The target was a toxin from Pragia fontium.

Target sequence: MLKSKEVRLTPKAISDLENIYRYSHREFGQIKAERYIRCIDAALNKLADFPQLGIHYFHLAKDLMGYKVESHIVFYRVQHDVISVLRVLHKSMDYAEYIP

Starting nanobody, numbered sequentially along the chain: QVQLQESGGGLVQPGGSLRLSCAASGFMLRFYSMSWVRQAPGEGREWVSYISVNGKSTYYADSVKGRFTIARDNVKNTLYLLMDSLKSDDTAVYYCARVADSSAPYNDLGAMDVWGQGTQVTVSS

This is the structural model for those sequences.
């Protein structure tokens, strides 16, 4: 049985998620905001089980992976026992401005 | 206002059980790794247990391994510590703590940025 990896969020990734929730709540109300955040939670759990589902973003940073969830990309790296989520950025953003 | 509030402590006989709860307010628990830390009278703080953001990784101090279980309920915004087979050495104030930097070692107290007020657990024969 394959062991699911630990999910770790950087402080910037946490800030990204909190901002996504605040924006969604303001624009679409609590029900839609909660649903959106649950979609992101589900994606993180899926990546913990199947870390290679994302695509490579080598042009942005070494070993960087990205996984699309709704209108956002979860940027992460795979480590031995951990996936480390670096950022969660809207698909329309210039990623180079926000990644190391 | 970011806050953690522990409850469920009390007086119990050796071999007994308790369930501690830690209610989070002002932030979403689901985004943070969480820990339990205890402080016995006259002692420094001792890390007890850690649970990852997605709950897939849990860690325990050797002194409690096999007797304590950490759990989280992200819907209720609450962290739990289930304590079985309690011993007199478990007497302490128990704090829940939010882990600000999950890249730090799981038992690193310095990585914890929000602390509750604590709940007293007393194991006495």
């Amino acid at each position: 049985m394959l062991k699911s990896k630990e999910v770790r969020l950087t402080p910037k990734a946490i800030s990204d998620l909190e901002n996504i929730y605040r924006y969604s709540h303001r624009e679409f109300g609590q029900i839609k905001a909660e649903r959106y955040i649950r979609c992101i939670d589900a994606a993180l759990n899926k990546l913990a089980d199947f870390p290679q589902l994302g695509i490579h973003y080598f042009h942005l940073a070494k070993d960087l992976m990205g996984y699309k969830v709704e209108s956002h990309i979860v940027f992460y790296r795979v480590q031995h026992d951990v996936i480390s989520v670096l950022r969660v950025l809207h698909k329309s953003m210039d990623y180079a401005e926000y990644i190391p | 206002q970011v806050q953690l509030q522990e409850s469920g402590g009390g007086l119990v006989q050796p071999g007994g059980s308790l369930r501690l709860s830690c209610a989070a307010s002002g932030f979403m628990l689901r985004f943070y790794s969480m820990s339990w830390v205890r402080q016995a009278p006259g002692e420094g703080r001792e890390w007890v247990s850690y649970i990852s953001v997605n709950g897939k990784s849990t860690y325990y101090a050797d002194s409690v391994k096999g007797r304590f279980t950490i759990a989280r309920d992200n819907v209720k915004n609450t962290l739990y510590l289930l304590m079985d087979s309690l011993k007199s050495d478990d007497t302490a104030v128990y704090y829940c703590a939010r882990v600000a930097d999950s890249s730090a070692p799981y038992n690193d107290l310095g990585a914890m940025d929000v602390w509750g007020q604590g709940t007293q657990v007393t194991v006495s024969s």

All structures and binding outcomes here were predicted by modeling, and none was measured.

## Variant 1: S57Q/N107D

Binder S57, in CDR2, hydrogen-bonded to target E6, while N107 in CDR3 had no steady partner. S57Q/N107D was predicted to strengthen binding greatly and became the running best. Q57 lay against E6 without the hydrogen bond, D107 remained unengaged, and binder R30, V53 and N54 lost some packing. These contacts did not explain the gain.

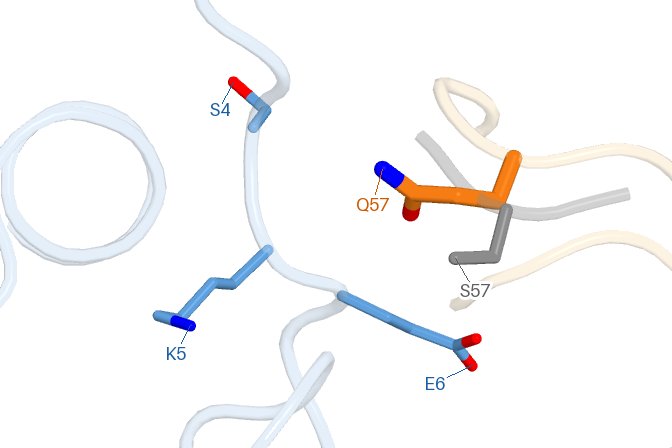
S57Q beside target S4, K5 and E6, with the old side chain gray, the new one orange and target residues blue. Dashes in these pictures mark polar contacts in a single prediction; only those that persist from model to model count as bonds in the text.

## Variant 2: M28I/A104Y

Binder M28, in CDR1, rested on target Y21, and A104 in CDR3 grazed target R8. The calculation disfavored M28I/A104Y. Both new residues kept those contacts, but binder F31 lost target L9 as R30 regained target I37. A branched isoleucine may have disturbed CDR1, though neither mutation was tested alone.

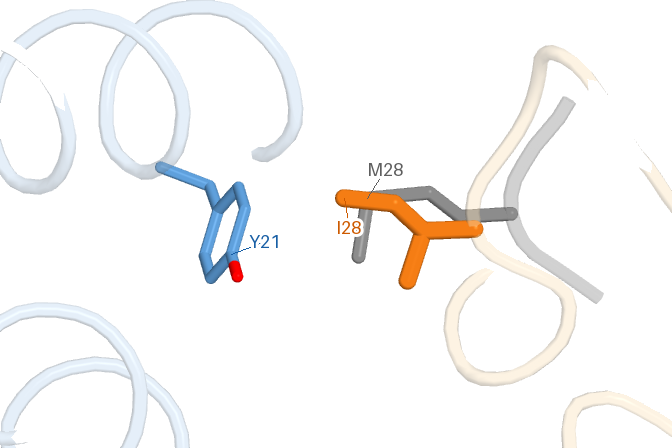
M28I beside target Y21.

## Variant 3: S52A

S52A removed the hydroxyl from a CDR2 serine lying against target E6. It was predicted to leave binding about the same and was not kept. Alanine preserved the contact, suggesting that the hydroxyl was dispensable.

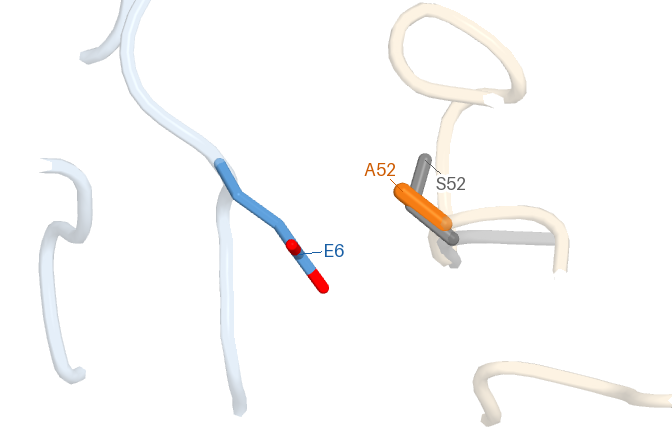
S52A beside target E6.

## Variant 4: N54L/Q57W

In the running best, N54 hydrogen-bonded to target N45 and Q57 touched target E6. N54L/Q57W was predicted to diminish binding sharply. L54 met target V7, L44 and N45, and W57 covered target S4, K5 and E6, but the binder shifted and its F31 lost target I14. Added bulk in CDR2 may have compromised the fit of CDR1.

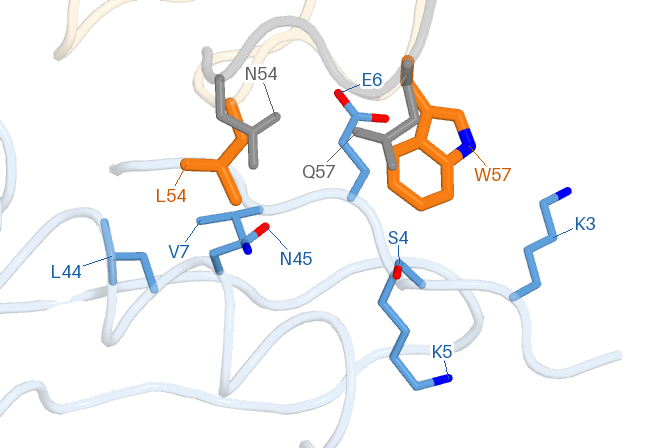
N54L/Q57W with target K3 through V7, L44 and N45.

## Variant 5: Q57N/A100G

Q57N/A100G shortened the binder residue against target E6 and a CDR3 residue that skimmed target P11. The pair was expected neither to help nor to hurt, and the running best stood. Both contacts persisted, although binder S102 lost its packing with target R8. Asparagine's amide may have been an adequate substitute for glutamine's.

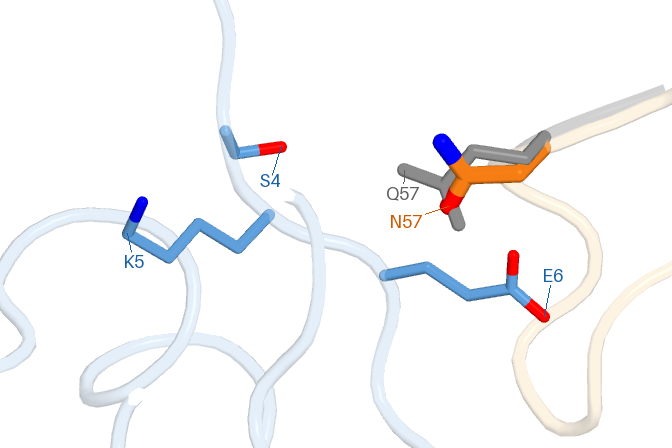
Q57N near target S4, K5 and E6.

## Variant 6: R30Y/F31L

In CDR1, R30 formed salt bridges with target E34 and D41, while F31 nestled among target L9, I14, L17, E18 and I37. R30Y/F31L was strongly disfavored by the calculation. The binder could not be placed reliably, so its new contacts were unknown. Losing the positive charge opposite an acidic helix face was a plausible cause.

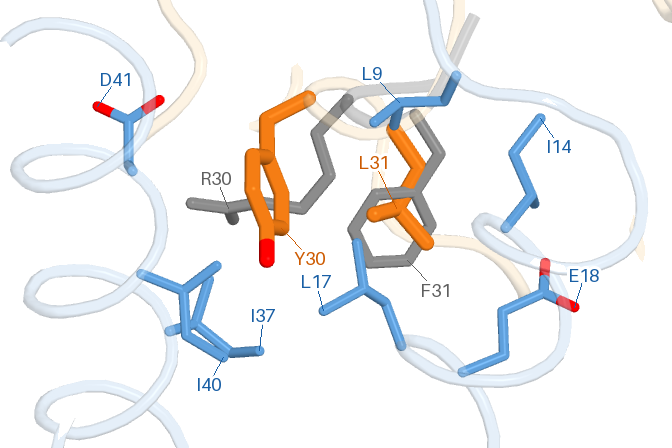
R30Y/F31L among target L9, I14, L17, E18, I37 and D41.

## Variant 7: S52L

S52L put leucine in place of the binder's small serine against target E6. It was predicted to weaken binding severely, and no dependable binding geometry emerged. Since alanine had been tolerated, the trouble was probably leucine's size so close to the target strand.

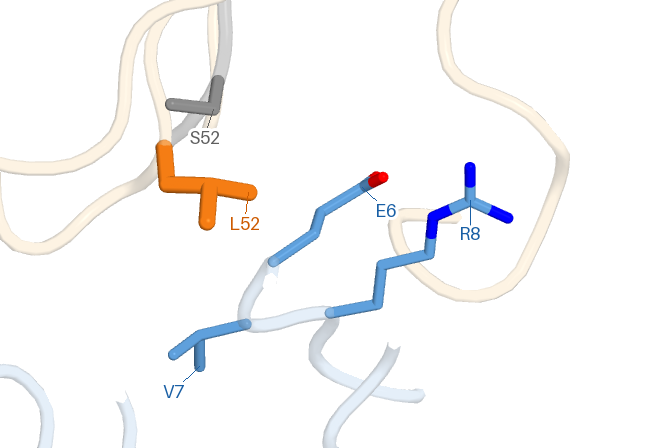
S52L near target E6, V7 and R8.

## Variant 8: S52A/K56R

Binder S52 adjoined target E6, and K56 only brushed target N45. S52A/K56R was predicted to boost binding and was carried forward. A52 stayed against E6, while R56 hydrogen-bonded to target S4, lay along N45 and formed a salt bridge with target D49. S52A alone had been neutral, which pointed to arginine, whose broad, charged tip can engage several polar partners at once.

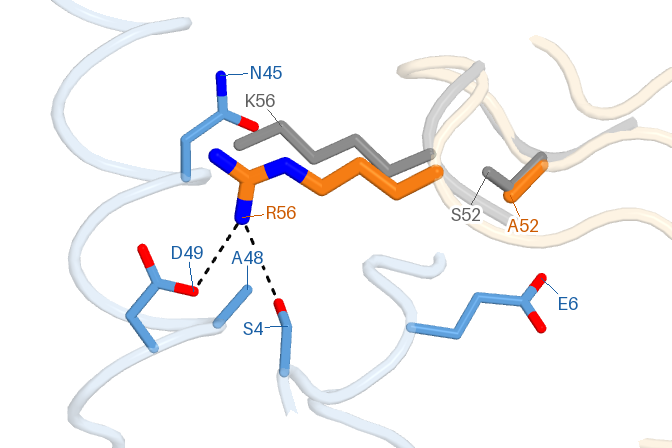
S52A/K56R with target S4, E6, N45, A48 and D49.

## Variant 9: Y32A/Y50K

Binder Y32 leaned on target I14, and Y50 lay against target E6 and hydrogen-bonded to it. Y32A/Y50K was expected to hurt badly. A32 had no lasting contact, K50 hardly reached E6 despite its opposite charge, and binder F31 lost target I14 and E18. The tyrosine rings probably supplied a fit that the replacements could not.

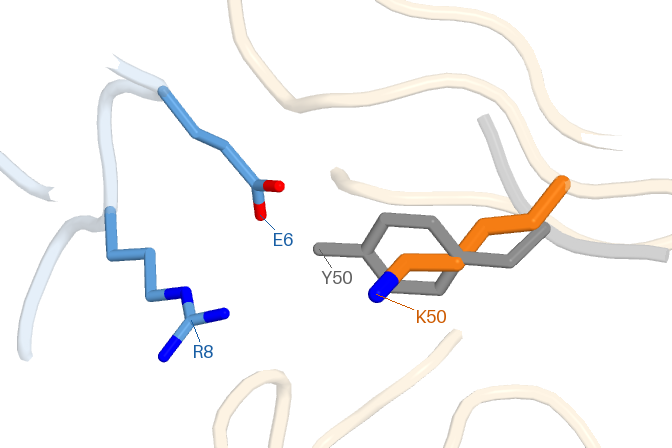
Y50K beside target E6 and R8.

## Variant 10: F31I/R56I

Binder F31 occupied the largely hydrophobic patch around target I14, and R56 engaged target S4, N45 and D49. The calculation heavily disfavored F31I/R56I, and the modeled complex was too uncertain to interpret. Isoleucine cannot reproduce arginine's polar bonds and may also have fitted the patch poorly, but the two effects could not be separated.

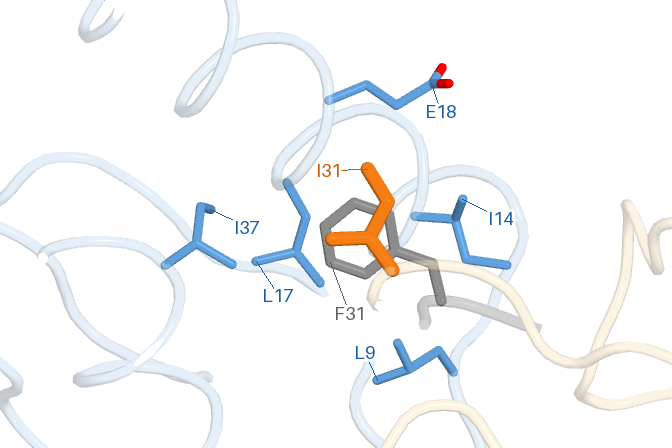
F31I among target L9, I14, L17, E18 and I37.

## Variant 11: Y32I

Y32I replaced only the binder tyrosine resting on target I14. It was predicted to diminish binding greatly. I32 still reached I14, but neighboring F31 lost target L9, I14 and E18. This suggested that the tyrosine also helped seat F31, a role that hydrophobicity alone did not fill.

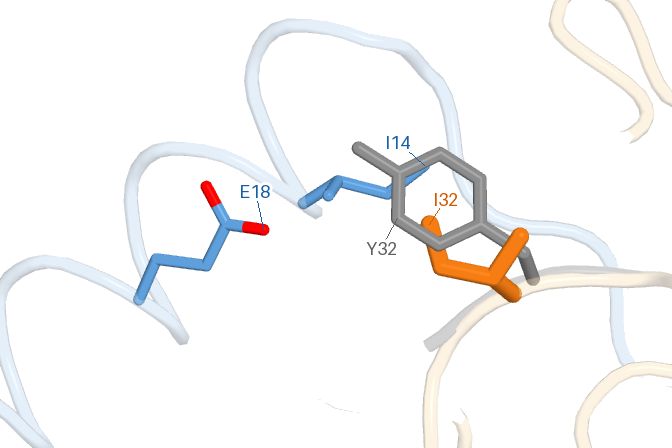
Y32I beside target I14 and E18.

## Variant 12: V53L/Q57D

Binder V53 and Q57 touched target strand residues V7 and E6, respectively. V53L/Q57D was predicted to weaken binding drastically, leaving no trustworthy placement of the binder. Aspartate may have repelled E6, or leucine may have crowded the strand.

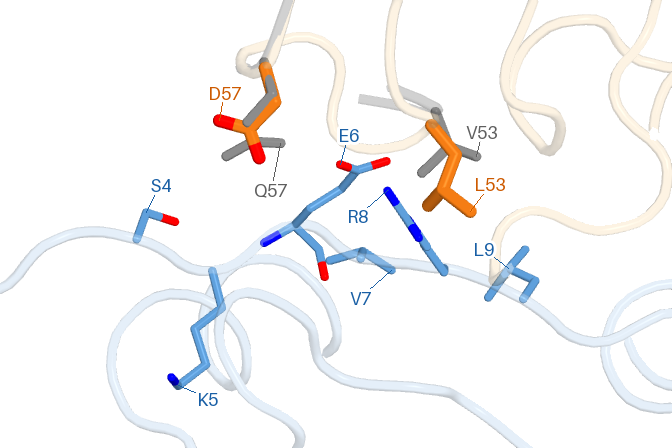
V53L/Q57D laid onto the earlier design's pose, with target S4 through L9.

## Variant 13: F31L/Q57S

Binder F31 spanned target L9, I14, L17, E18 and I37, while Q57 met target E6. F31L/Q57S was disfavored by the calculation. L31 retained all of those partners but I37, and S57 still touched E6. Binder Y59 gained a hydrogen bond to E6, but Y50 lost its packing there and N54 lost its bond to target N45. Changes in either loop could have been responsible.

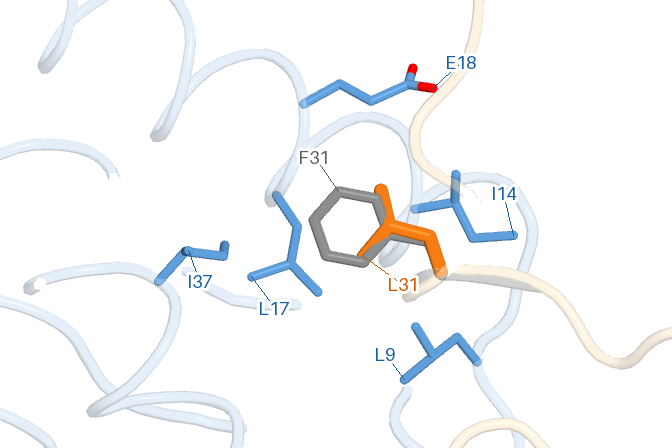
F31L among target L9, I14, L17, E18 and I37.

## Variant 14: Q57S

Q57S alone returned the binder residue against target E6 to its starting identity. The reversion was expected to hurt greatly. Again S57 touched E6, binder Y59 bonded to it and Y50 lost its packing, while V53 traded target V7 for L9. Glutamine therefore seemed to matter by organizing its neighbors. The penalty was larger than with F31L included, so leucine was unlikely to have caused the previous setback.

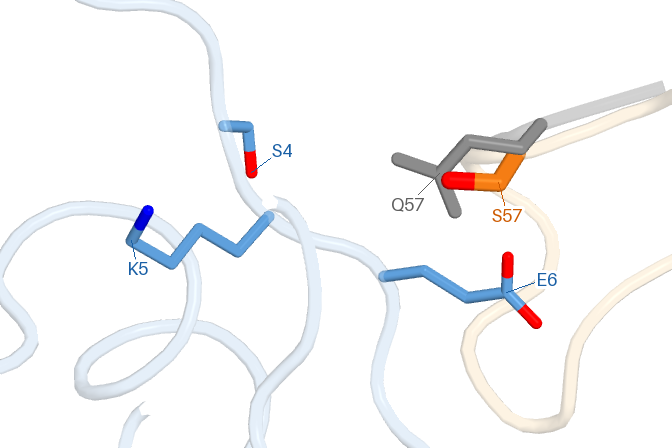
Q57S near target S4, K5 and E6.

## Variant 15: S33Q

S33Q lengthened a CDR1 residue that made only glancing contact with target E6. The mutation was favored by the calculation and joined the running best. Q33 settled against target R8, while binder S102 gave up packing there but kept its backbone hydrogen bond. The longer polar side chain probably spanned a gap that serine could not.

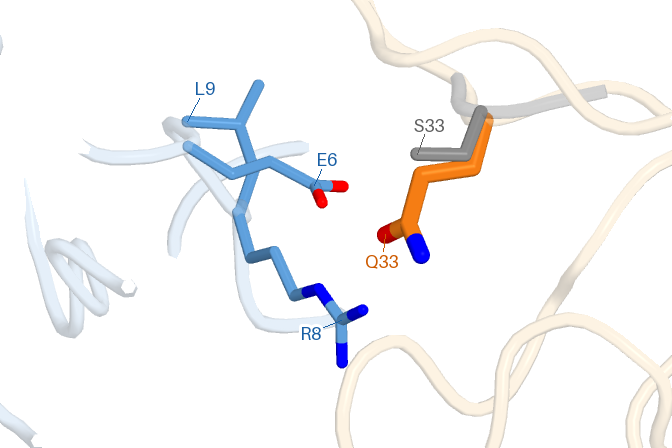
S33Q with target E6, R8 and L9.

## Variant 16: R30Y/R56H

Binder R30 paired with target E34 and D41 and touched I37, while R56 engaged target S4, N45 and D49. R30Y/R56H was predicted to diminish binding severely. No reliable arrangement of the complex was found. Tyrosine is neutral and histidine mostly so, making lost salt bridges a likely explanation.

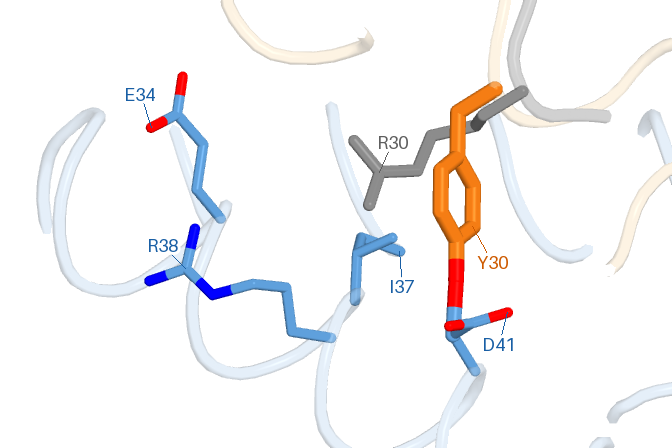
R30Y facing target E34, I37, R38 and D41.

## Variant 17: R30V

R30V changed only the binder arginine that reached target E34, I37 and D41. The calculation strongly disfavored it. Valine merely grazed I37 and D41, the salt bridges disappeared, and binder F31, Q33 and Y50 lost some packing. New hydrogen bonds elsewhere apparently could not replace arginine's charge and reach.

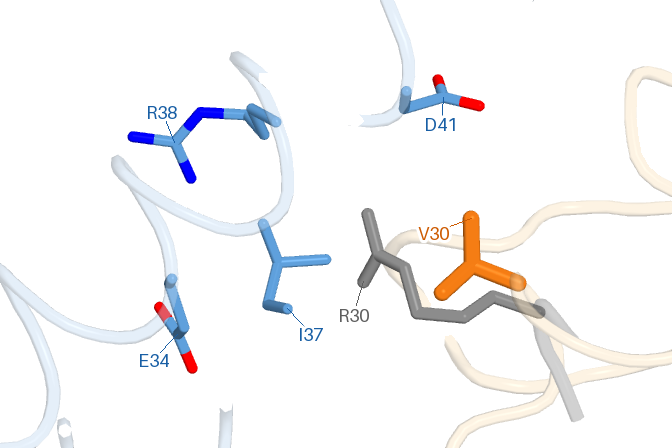
R30V facing target E34, I37, R38 and D41.

## Variant 18: Y32L/S102P

Binder Y32 touched target I14, while S102 hydrogen-bonded through its backbone to target R8 and through its side chain to the backbone of target L9. Y32L/S102P was predicted to weaken binding greatly. P102 kept the R8 bond and pressed against target R8 and T10, but lost the L9 bond. L32 retained I14, yet binder F31 lost I14 and E18, and R30 lost target E34. The resemblance to Y32I suggested an unseated CDR1, though proline may have contributed.

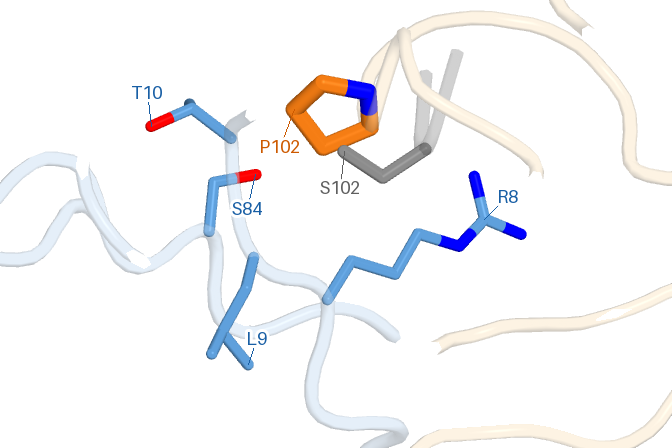
S102P near target R8, L9, T10 and S84.

## The final design and what the target wanted

The overall best was variant 15, which carried S33Q/S52A/K56R/S57Q/N107D. It was predicted to bind far better than the starting nanobody, with a confidently modeled interface.

Final sequence: QVQLQESGGGLVQPGGSLRLSCAASGFMLRFYQMSWVRQAPGEGREWVSYIAVNGRQTYYADSVKGRFTIARDNVKNTLYLLMDSLKSDDTAVYYCARVADSSAPYDDLGAMDVWGQGTQVTVSS

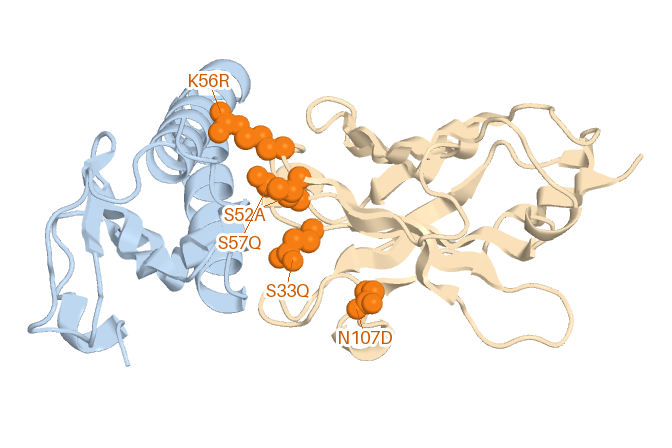
The whole final complex, with the target pale blue, the binder pale orange and side chains that differ from the start as orange spheres.

Against the target's helices, the predictions favored a hydrophobic center flanked by positive charge. Binder F31 covered the patch around target L9, I14, L17 and I37, apparently supported by an aromatic Y32, while M28 met target Y21. Arginine was preferred at binder position 30, facing target E34 and D41, and at 56, facing target D49.

Along the target strand from E6 to L9, the predictions favored a small residue at binder position 52, glutamine at 33 and a neutral amide at 57. Binder Y50 and S102 supplied hydrogen bonds there, with V53 against target V7 and N54 bonded to nearby target N45. Any contribution from D107 remained unresolved.

The clearest changes to avoid were removing the arginine at binder position 30, making 32 aliphatic, putting bulk at 52 and returning 57 to serine. Aspartate or tryptophan at 57 and leucine at 53 or 54 were also disfavored, though only within paired mutations. Several disfavored variants gained contacts while loosening F31, so the predictions favored preserving that central fit over adding surface elsewhere.